# Mutating a minibinder against a MarR family regulator

The target is a MarR family winged helix-turn-helix transcriptional regulator from Streptomycetaceae.

Target sequence: MVVEPVRSNAAQACPDADELALLKRWHALQSGVRRLTDDMLADVEAEQGLAPSSFQALMFLVTAPGQAAPMNQLSAALGFSTAGTTKLVDRLADAGLVERRPSDADRRVVYTALTSAGAESVLAASRSLARTLRARVVAPLGEDVFQALSEAVGSLDPFGTAPGTPPNGSPAVPSCP

Starting binder sequence: MIYTFEEFKEFLKELKEELIEEIGVTEEQVEFAVYFLDNAKDQVRKKGTFSEEELEDYAQRLKEFLLFLKKR

The two are predicted to dock like this:
């Protein structure tokens, strides 16, 4: 019969100093990336007038078939409630970036469709994001350090944001009109 | 039919080459379209396995976005 230790000794249940230091460094990394991402999206909003959720919605629509999607698909893609998605679509429609279209197949289904202005806005925002990424992250780290960071993360995450190994010296940003 | 992530990567490689030839876009335009599609919708990349319908949907979305970019 084995007697389990009494929980009166908190030191046995807690991370030791080395483990805590490791956890703190990981937390700092996670928090830093989150703050950098938030700052970059704030720059895009200041430059292009697109809030982060608006940018996300327009990115989804521009890549959707026919540059349109029904409300339930948009809500699922954004991870928002139906009510939250409706408010977002209202703002985008008021700004002329999307328009609502009833489905010919089922009149109860309303599609949110990208307008020409919405398409221009999302493409401009993607270029704005590249500029702030370069200014806030790539330039301060240097290209070699940024590339090493990207490769390190990619090696740990088989589905990562670093798709296969792009050729070294790849062009910075594709030309879009 | 169910496809692994490795099979998806091979599918994507072949799809990129096919679309470059069919549509006449540059490799850089294709890489931008893949990046943009992944940022807008990341469900395919997160699951680890993919149905045939998901691969066909991905191909359709990529082709339509490349045609959109070429038009501009």
């Amino acid at each position: 019969m084995v007697v389990e230790p009494v929980r009166s000794n908190a030191a046995q249940a807690c991370p030791d100093a080395d483990e805590l230091a490791l956890l703190k460094r990981w937390h700092a990394l996670q928090s830093g990336v989150r703050r950098l991402t938030d700052d970059m999206l704030a720059d895009v909003e200041a430059e292009q007038g697109l809030a982060p959720s608006s940018f996300q919605a327009l990115m989804f629509l521009v890549t959707a078939p026919g540059q349109a999607a029904p409300m339930n698909q948009l809500s699922a893609a954004l991870g928002f409630s139906t009510a939250g998605t409706t408010k977002l679509v209202d703002r985008l429609a008021d700004a002329g970036l999307v328009e609502r279209r009833p489905s010919d197949a089922d009149r109860r289904v309303v599609y949110t469709a990208l307008t020409s202005a919405g398409a221009e806005s999302v493409l401009a925002a993607s270029r704005s994001l590249a500029r702030t990424l370069r200014a806030r992250v790539v330039a301060p780290l240097g290209e070699d350090v940024f590339q090493a960071l990207s490769e390190a993360v990619g090696s740990l995450d088989p589905f990562g944001t670093a798709p296969g190994t792009p050729p070294n010296g790849s062009p910075a940003v594709p030309s879009c009109p | 039919m169910i496809y692994t992530f490795e099979e998806f990567k091979e599918f994507l490689k072949e799809l990129k080459e096919e679309l470059i030839e069919e549509i006449g876009v540059t490799e850089e335009q294709v890489e931008f379209a893949v990046y943009f599609l992944d940022n807008a919708k990341d469900q395919v990349r997160k699951k680890g396995t993919f149905s045939e319908e998901e691969l066909e949907d991905y191909a359709q979305r990529l082709k339509e976005f490349l045609l959109f970019l070429k038009k501009r």

Every structure and outcome here reflects how a prediction model sees the interface, and none is a laboratory measurement.

## Phe32Tyr, Phe36Met and Glu54Asp

What do Phe32Tyr, Phe36Met and Glu54Asp do to the starting binder?

They make it more likely to bind, by the model, and are kept. The start has no reliable placement on the target. Now, from the binder's second helix, Tyr32 rests against the target's Leu123 and Ser126, and Met36 against its Met59. The binder's Asp54 makes no lasting contact, so the other two are likelier contributors, though neither is tested alone.

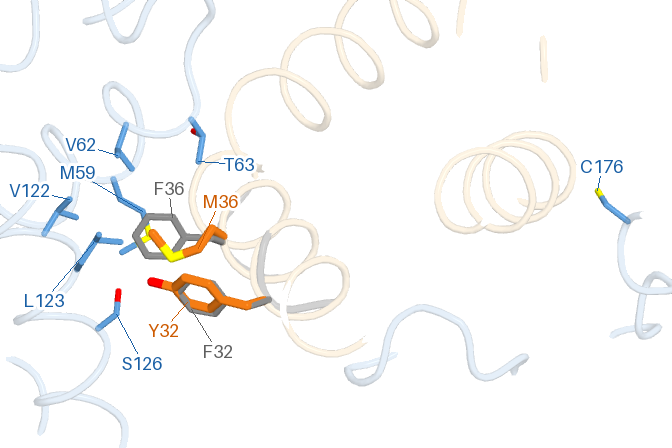
Phe36Met and Phe32Tyr near the target's Met59, Leu123 and Ser126, with old side chains gray, new ones orange and target residues blue. In every panel, a dashed line is a polar contact in that particular model; the text counts only contacts that most of the models share.

## Tyr35Leu, Leu37Met and Phe68Asp

How does the binder fare with Tyr35Leu, Leu37Met and Phe68Asp?

The step is computed to be unfavorable and is dropped. Phe68, on the binder's third helix, lies against the target's Val62, Gln67, Ala119 and Leu123, whereas Asp68 only grazes Gln67 and Ala119 in a shifted pose. A short, charged group probably covers this largely nonpolar patch poorly. The binder's Leu35 also loses tyrosine's faint contact with target Leu129, while Met37 still meets target Thr63.

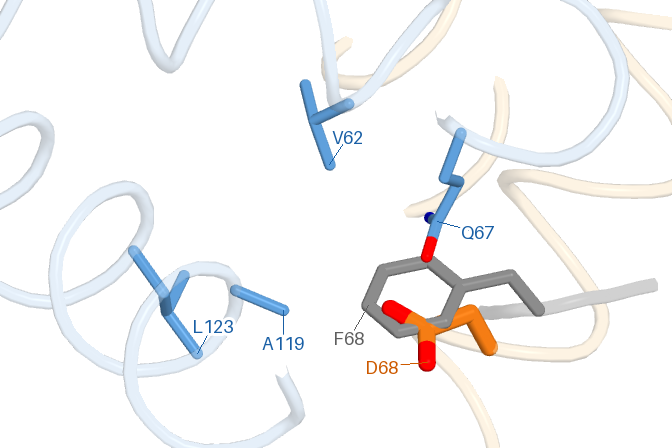
Phe68Asp beside the target's Val62, Gln67, Ala119 and Leu123.

## Tyr35Trp

What happens with Tyr35Trp alone?

The design becomes far more likely to bind, by the model, and the mutation is carried forward. The binder's Tyr35 just brushes the target's Leu129, but Trp35 packs against both Ser126 and Leu129. The larger ring system probably fills space that tyrosine leaves open. The pose also adjusts, bringing the binder's Met36 onto target Val62 and Thr63.

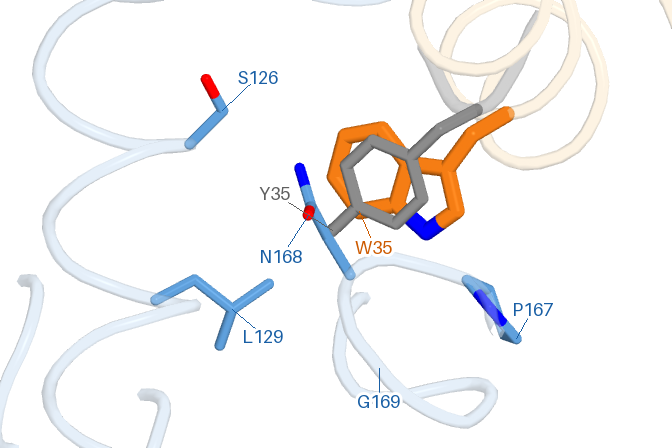
Tyr35Trp with the target's Ser126 and Leu129.

## Gln60Glu

Does Gln60Glu change the prediction?

Yes, it is computed to be unfavorable, so glutamine stays. On the binder's third helix, Gln60 leans on the target's Pro65, which Glu60 hardly reaches. The side chains are similar in shape, suggesting that the added negative charge is the difficulty, perhaps because proline offers it no partner.

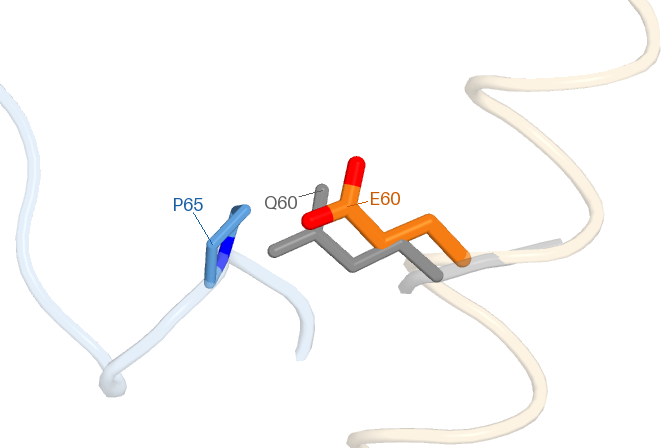
Gln60Glu next to the target's Pro65.

## Met36His, Lys47Leu and Arg61Leu

Where do Met36His, Lys47Leu and Arg61Leu leave the design?

It is far less likely to bind, by the model, and all are discarded. No dependable pose remains. In the best design so far, Met36 fits against the target's Met59, Val62 and Thr63, where a rigid, polar histidine may sit badly. The binder's Arg61 also touches target Pro65, while Lys47 has no stable contact, so the cause cannot be narrowed to one mutation.

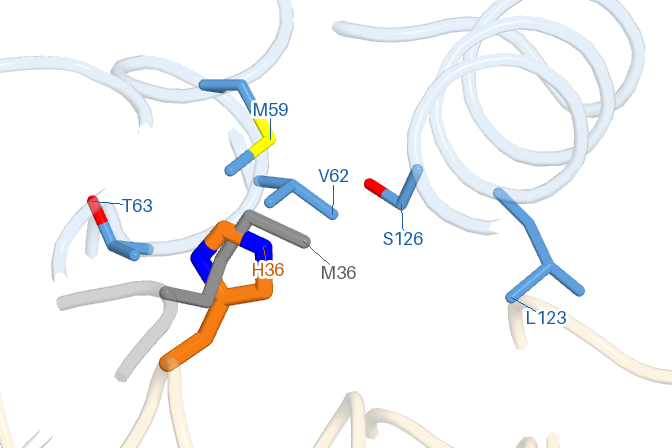
Met36His among the target's Met59, Val62 and Thr63.

## Lys9Leu, Met36Lys, Ala40Ser and Asp57Glu

What comes of combining Lys9Leu, Met36Lys, Ala40Ser and Asp57Glu?

This set is computed to be strongly unfavorable and is set aside. The model cannot settle on a placement. The binder's Lys36 would bring charge to the surface methionine covers, and Ser40 would put a hydroxyl where alanine meets the target's Met59 and Phe60. Either could be costly, since polar groups must shed water to enter such sites. The original Lys9 only skims target Pro158, and Asp57 has no regular partner.

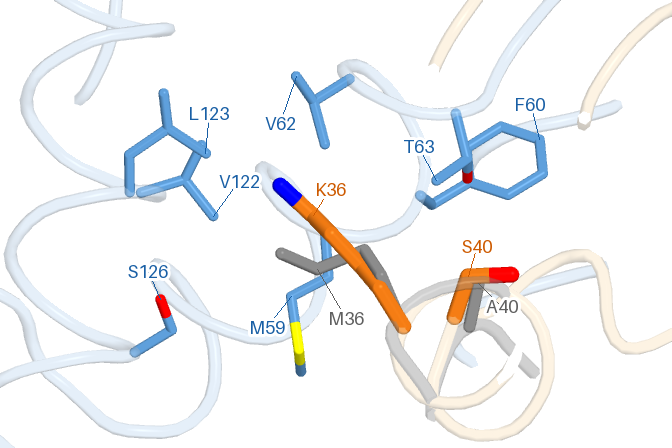
Met36Lys and Ala40Ser, overlaid on the earlier pose, by the target's Met59, Phe60, Val62 and Thr63.

## Lys47Arg

How does the model respond to Lys47Arg?

It rates the variant less likely to bind, and lysine is retained. Lys47, on the binder's second helix, makes no lasting contact, while Arg47 grazes the target's Pro166. The pose moves, and the binder's Asn39 gains a backbone hydrogen bond to target Gln56. These contacts do not explain the decline.

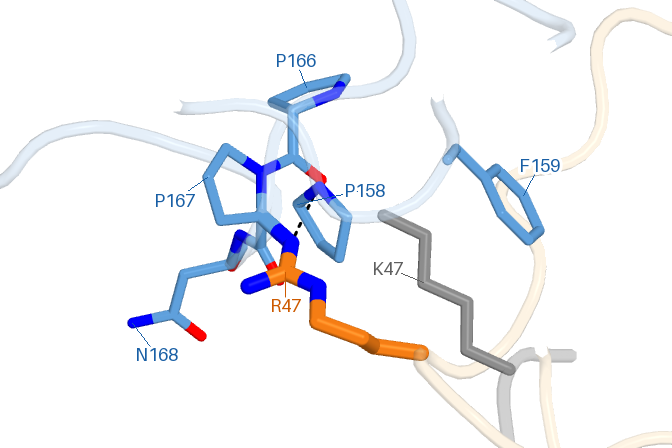
Lys47Arg near the target's Pro166.

## Phe5Val, Leu37Met and Phe68Glu

What is the effect of Phe5Val, Leu37Met and Phe68Glu?

Together they are computed to be unfavorable, leaving the best design so far unchanged. The binder's Val5 still meets target Phe159, and Met37 still meets target Thr63. Glu68, however, keeps only the target's Gln67, giving up Val62, Ala119 and Leu123 as the pose shifts. Losing the aromatic ring is again a plausible cause, although Leu37Met accompanies both acidic replacements.

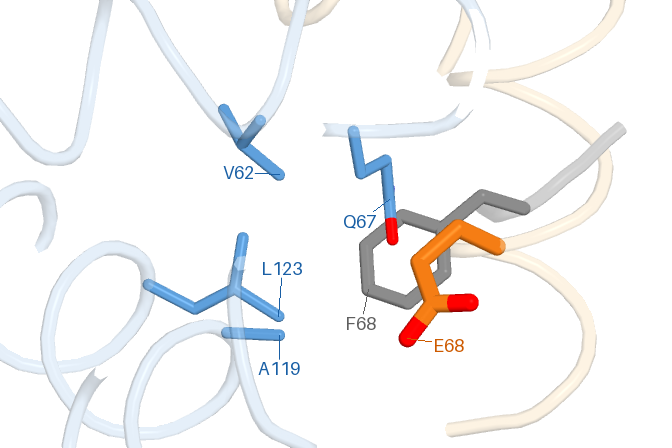
Phe68Glu beside the target's Val62, Gln67, Ala119 and Leu123.

## Glu14Pro, Arg45Leu and Glu64Asn

Which way do Glu14Pro, Arg45Leu and Glu64Asn move the design?

By the model, it is more likely to bind, and it becomes the best design so far. The binder's Asn64 trades glutamate's hydrogen bond to the backbone of target Gly66 for light contact with Ala64 and Pro65. Its Leu45 newly brushes target Phe159, and position 14 stays off the interface. The benefit may come from the shifted pose, in which the binder's Met36 reaches target Val122 and its Arg61 lies against target Phe60 and Thr63.

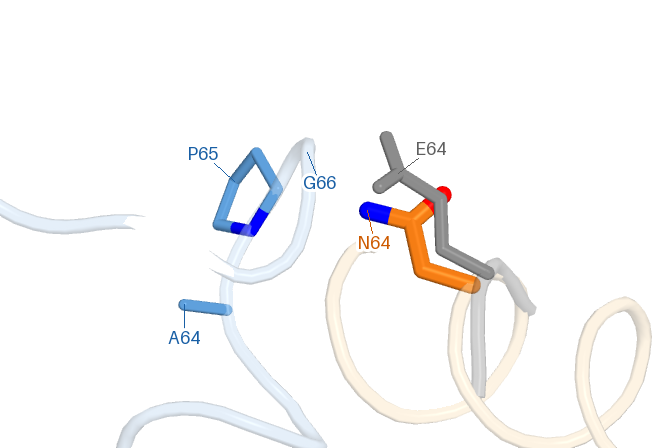
Glu64Asn by the target's Ala64, Pro65 and Gly66.

## Leu45Tyr, Gln60Glu and Phe65Arg

What follows from Leu45Tyr, Gln60Glu and Phe65Arg?

A much lower predicted chance of binding follows, and the step is rejected. The binder no longer has a well-defined position. Its Phe65, on the third helix, covers the target's Val62, Thr63 and Leu123, a patch probably ill suited to arginine's charge. Its Leu45 and Gln60 make only glancing contacts, but Gln60Glu is computed to be unfavorable alone and may contribute.

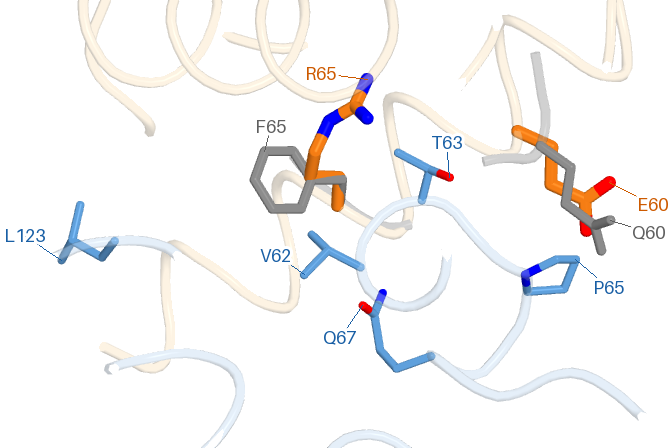
Phe65Arg and Gln60Glu with the target's Val62, Thr63, Pro65 and Leu123.

## Tyr32Leu, Met36Lys and Asp38His

How do Tyr32Leu, Met36Lys and Asp38His work out?

They are computed to be highly unfavorable and go no further. The predicted pose becomes unreliable. The binder's Tyr32 packs against the target's Leu123 and Ser126 and hydrogen-bonds to that serine, a bond leucine's side chain cannot make. Lys36 again places charge where methionine touches target Met59, Val62, Thr63 and Val122. Both are likelier causes than replacing the binder's Asp38, which has no stable contact.

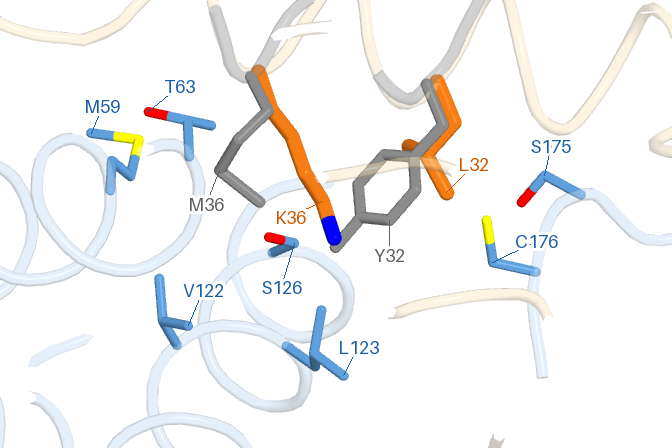
Met36Lys and Tyr32Leu, overlaid on the earlier pose, near the target's Met59, Val122, Leu123 and Ser126.

## Tyr32Leu, Ala40Phe and Phe68Leu

What if Tyr32Leu comes with Ala40Phe and Phe68Leu?

The model finds binding far less likely, so none is adopted. All the new residues are hydrophobic, yet no convincing pose emerges, suggesting that shape matters too. The binder's Phe40 may crowd the target's Met59 and Phe60, Leu68 may cover too little between target Val62 and Leu123, and Leu32 lacks tyrosine's hydroxyl.

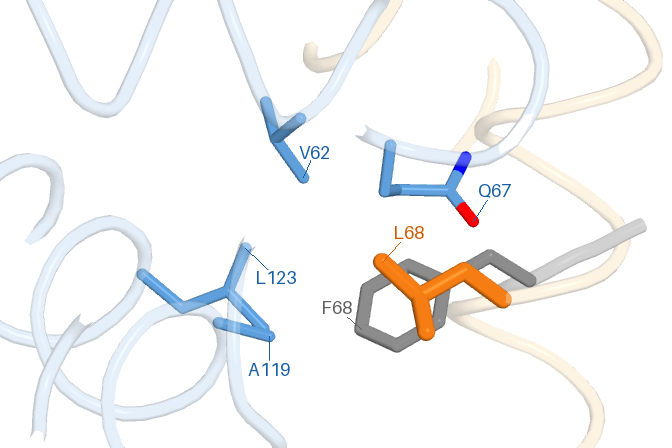
Phe68Leu beside the target's Val62, Gln67, Ala119 and Leu123.

## Ala40Pro, Phe65Met and Leu69Met

What does the model make of Ala40Pro, Phe65Met and Leu69Met?

It computes them to be very unfavorable, and the best design so far stands. The placement is again uncertain. Proline could distort the binder's second helix just where Ala40 meets the target's Met59 and Phe60. The binder's Met65 also lacks the flat ring that lies on target Val62, Thr63 and Leu123. Its Leu69 has no consistent contact to lose at this stage.

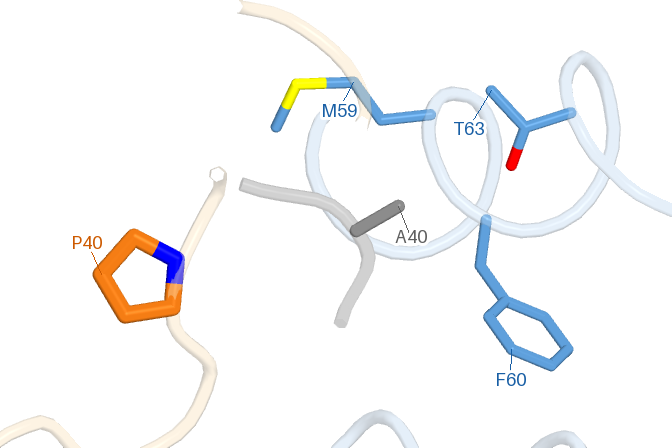
Ala40Pro, overlaid on the earlier pose, by the target's Met59, Phe60 and Thr63.

## Thr4Ser, Phe5Val, Glu52Lys and Lys71Ala

What results from Thr4Ser, Phe5Val, Glu52Lys and Lys71Ala?

The step is computed to be favorable, and all are retained. On the binder's first helix, Val5 meets the target's Pro158 and Phe159 as phenylalanine does, while the other mutated positions make no lasting contact. The binder's Lys9 gains a hydrogen bond to the backbone of target Pro158. A smaller residue at position 5 may let that loop approach, but its effect is not isolated.

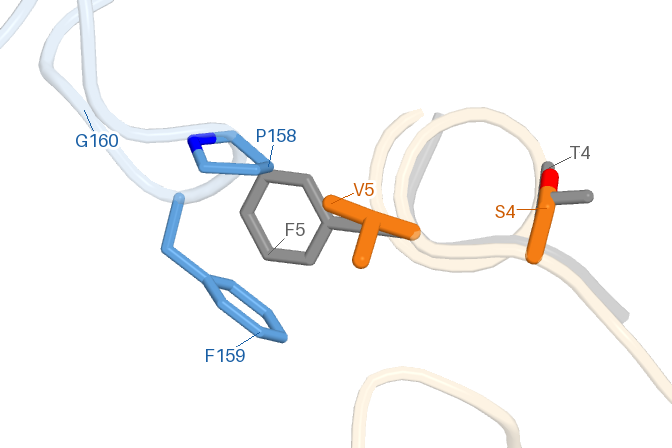
Phe5Val and Thr4Ser near the target's Pro158, Phe159 and Gly160.

## Ile2Leu, Leu37Val and Thr49Ile

Do Ile2Leu, Leu37Val and Thr49Ile make a difference?

They yield a design more likely to bind, by the model, and are carried forward. The binder's Val37 keeps leucine's contact with target Thr63, while loop positions 2 and 49 stay off the interface. The binder's Arg61 leaves target Pro65 and hydrogen-bonds to target Thr63 and the backbone of Phe60. Its Asn64 now bonds to the backbone of that same threonine. The shorter valine may make room for this network, though the other mutations could contribute.

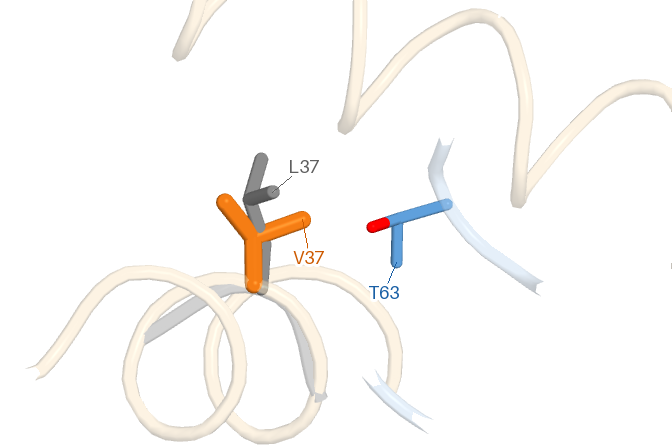
Leu37Val next to the target's Thr63.

## Glu27Asp

Does Glu27Asp matter?

The predicted likelihood of binding is essentially unchanged, and glutamate stays. Glu27, on the binder's second helix, only brushes the target's Asn168, and the shorter aspartate loses that touch. So faint a contact apparently contributes little.

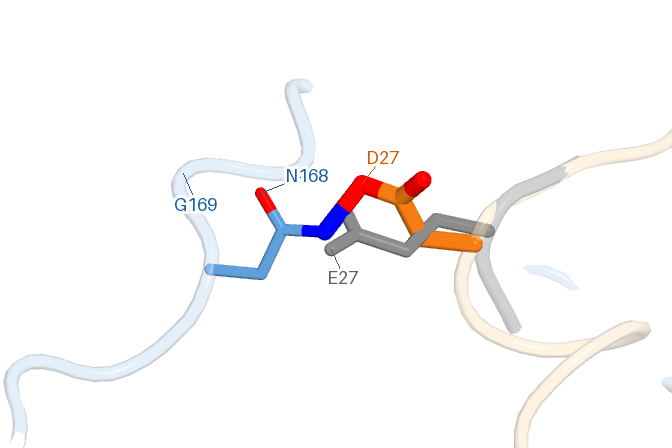
Glu27Asp near the target's Asn168 and Gly169.

## Lys9Pro, Ala40Arg and Arg72His

How do Lys9Pro, Ala40Arg and Arg72His affect the design?

They leave it far less likely to bind, by the model, and are not kept. The binder's Pro9 loses lysine's hydrogen bonds to the backbone of target Pro158 and Gly160. Its His72 loses arginine's salt bridge with target Glu120 and its contacts with Leu123 and Pro177. The binder's Arg40 still meets target Met59 and Phe60 and adds Thr63, while Lys41 gains contacts with target Gln56 and Leu78. The lost polar anchors plausibly outweigh these gains.

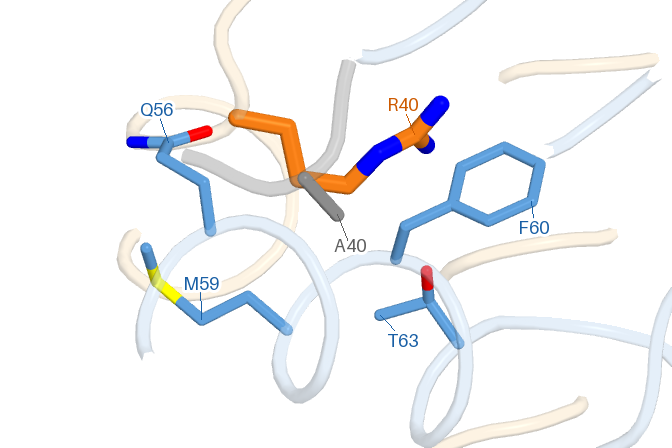
Ala40Arg among the target's Gln56, Met59, Phe60 and Thr63.

## What does this target want from a binder?

The best design overall is the one reached with Ile2Leu, Leu37Val and Thr49Ile. It has a confidently modelled interface and is far more likely than the start to bind, by the model.

Final binder sequence: MLYSVEEFKEFLKPLKEELIEEIGVTEEQVEYAVWMVDNAKDQVLKKGIFSKEDLEDYAQRLKNFLLFLKAR

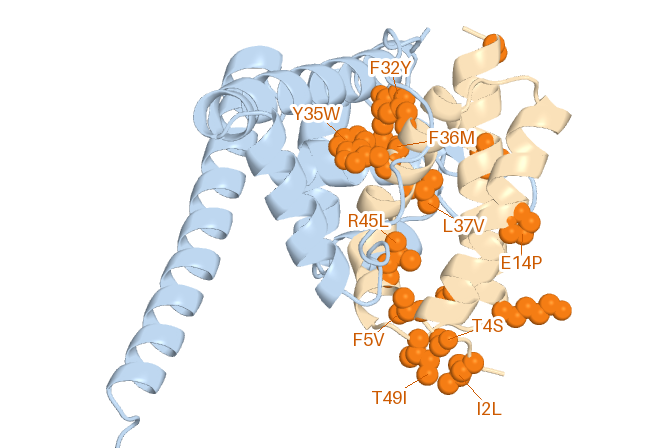
The whole final complex, with the target pale blue, the binder pale orange and side chains that differ from the start as orange spheres.

The predictions favor close, mostly nonpolar packing on the target helices carrying Met59 to Thr63 and Ala119 to Leu129. The clearest evidence is for tryptophan at binder position 35, against target Ser126 and Leu129. Combined mutations also point to tyrosine at binder position 32 for bonding to target Ser126, flexible methionine at 36, small alanine at 40, and phenylalanines at 65 and 68 over target Val62 and Leu123.

Around that core, the predictions favor long, basic side chains: the binder's Lys9 for the target's Pro158 to Gly160 loop, Arg61 for target Phe60 and Thr63, and Arg72 for target Glu120. Valine suffices at binder positions 5 and 37.

The model disfavors Gln60Glu and Lys47Arg individually. It also disfavors combinations that put charge at binder positions 36, 65 or 68, remove the ring at 32, 65 or 68, replace Ala40, or take away Lys9 and Arg72 together.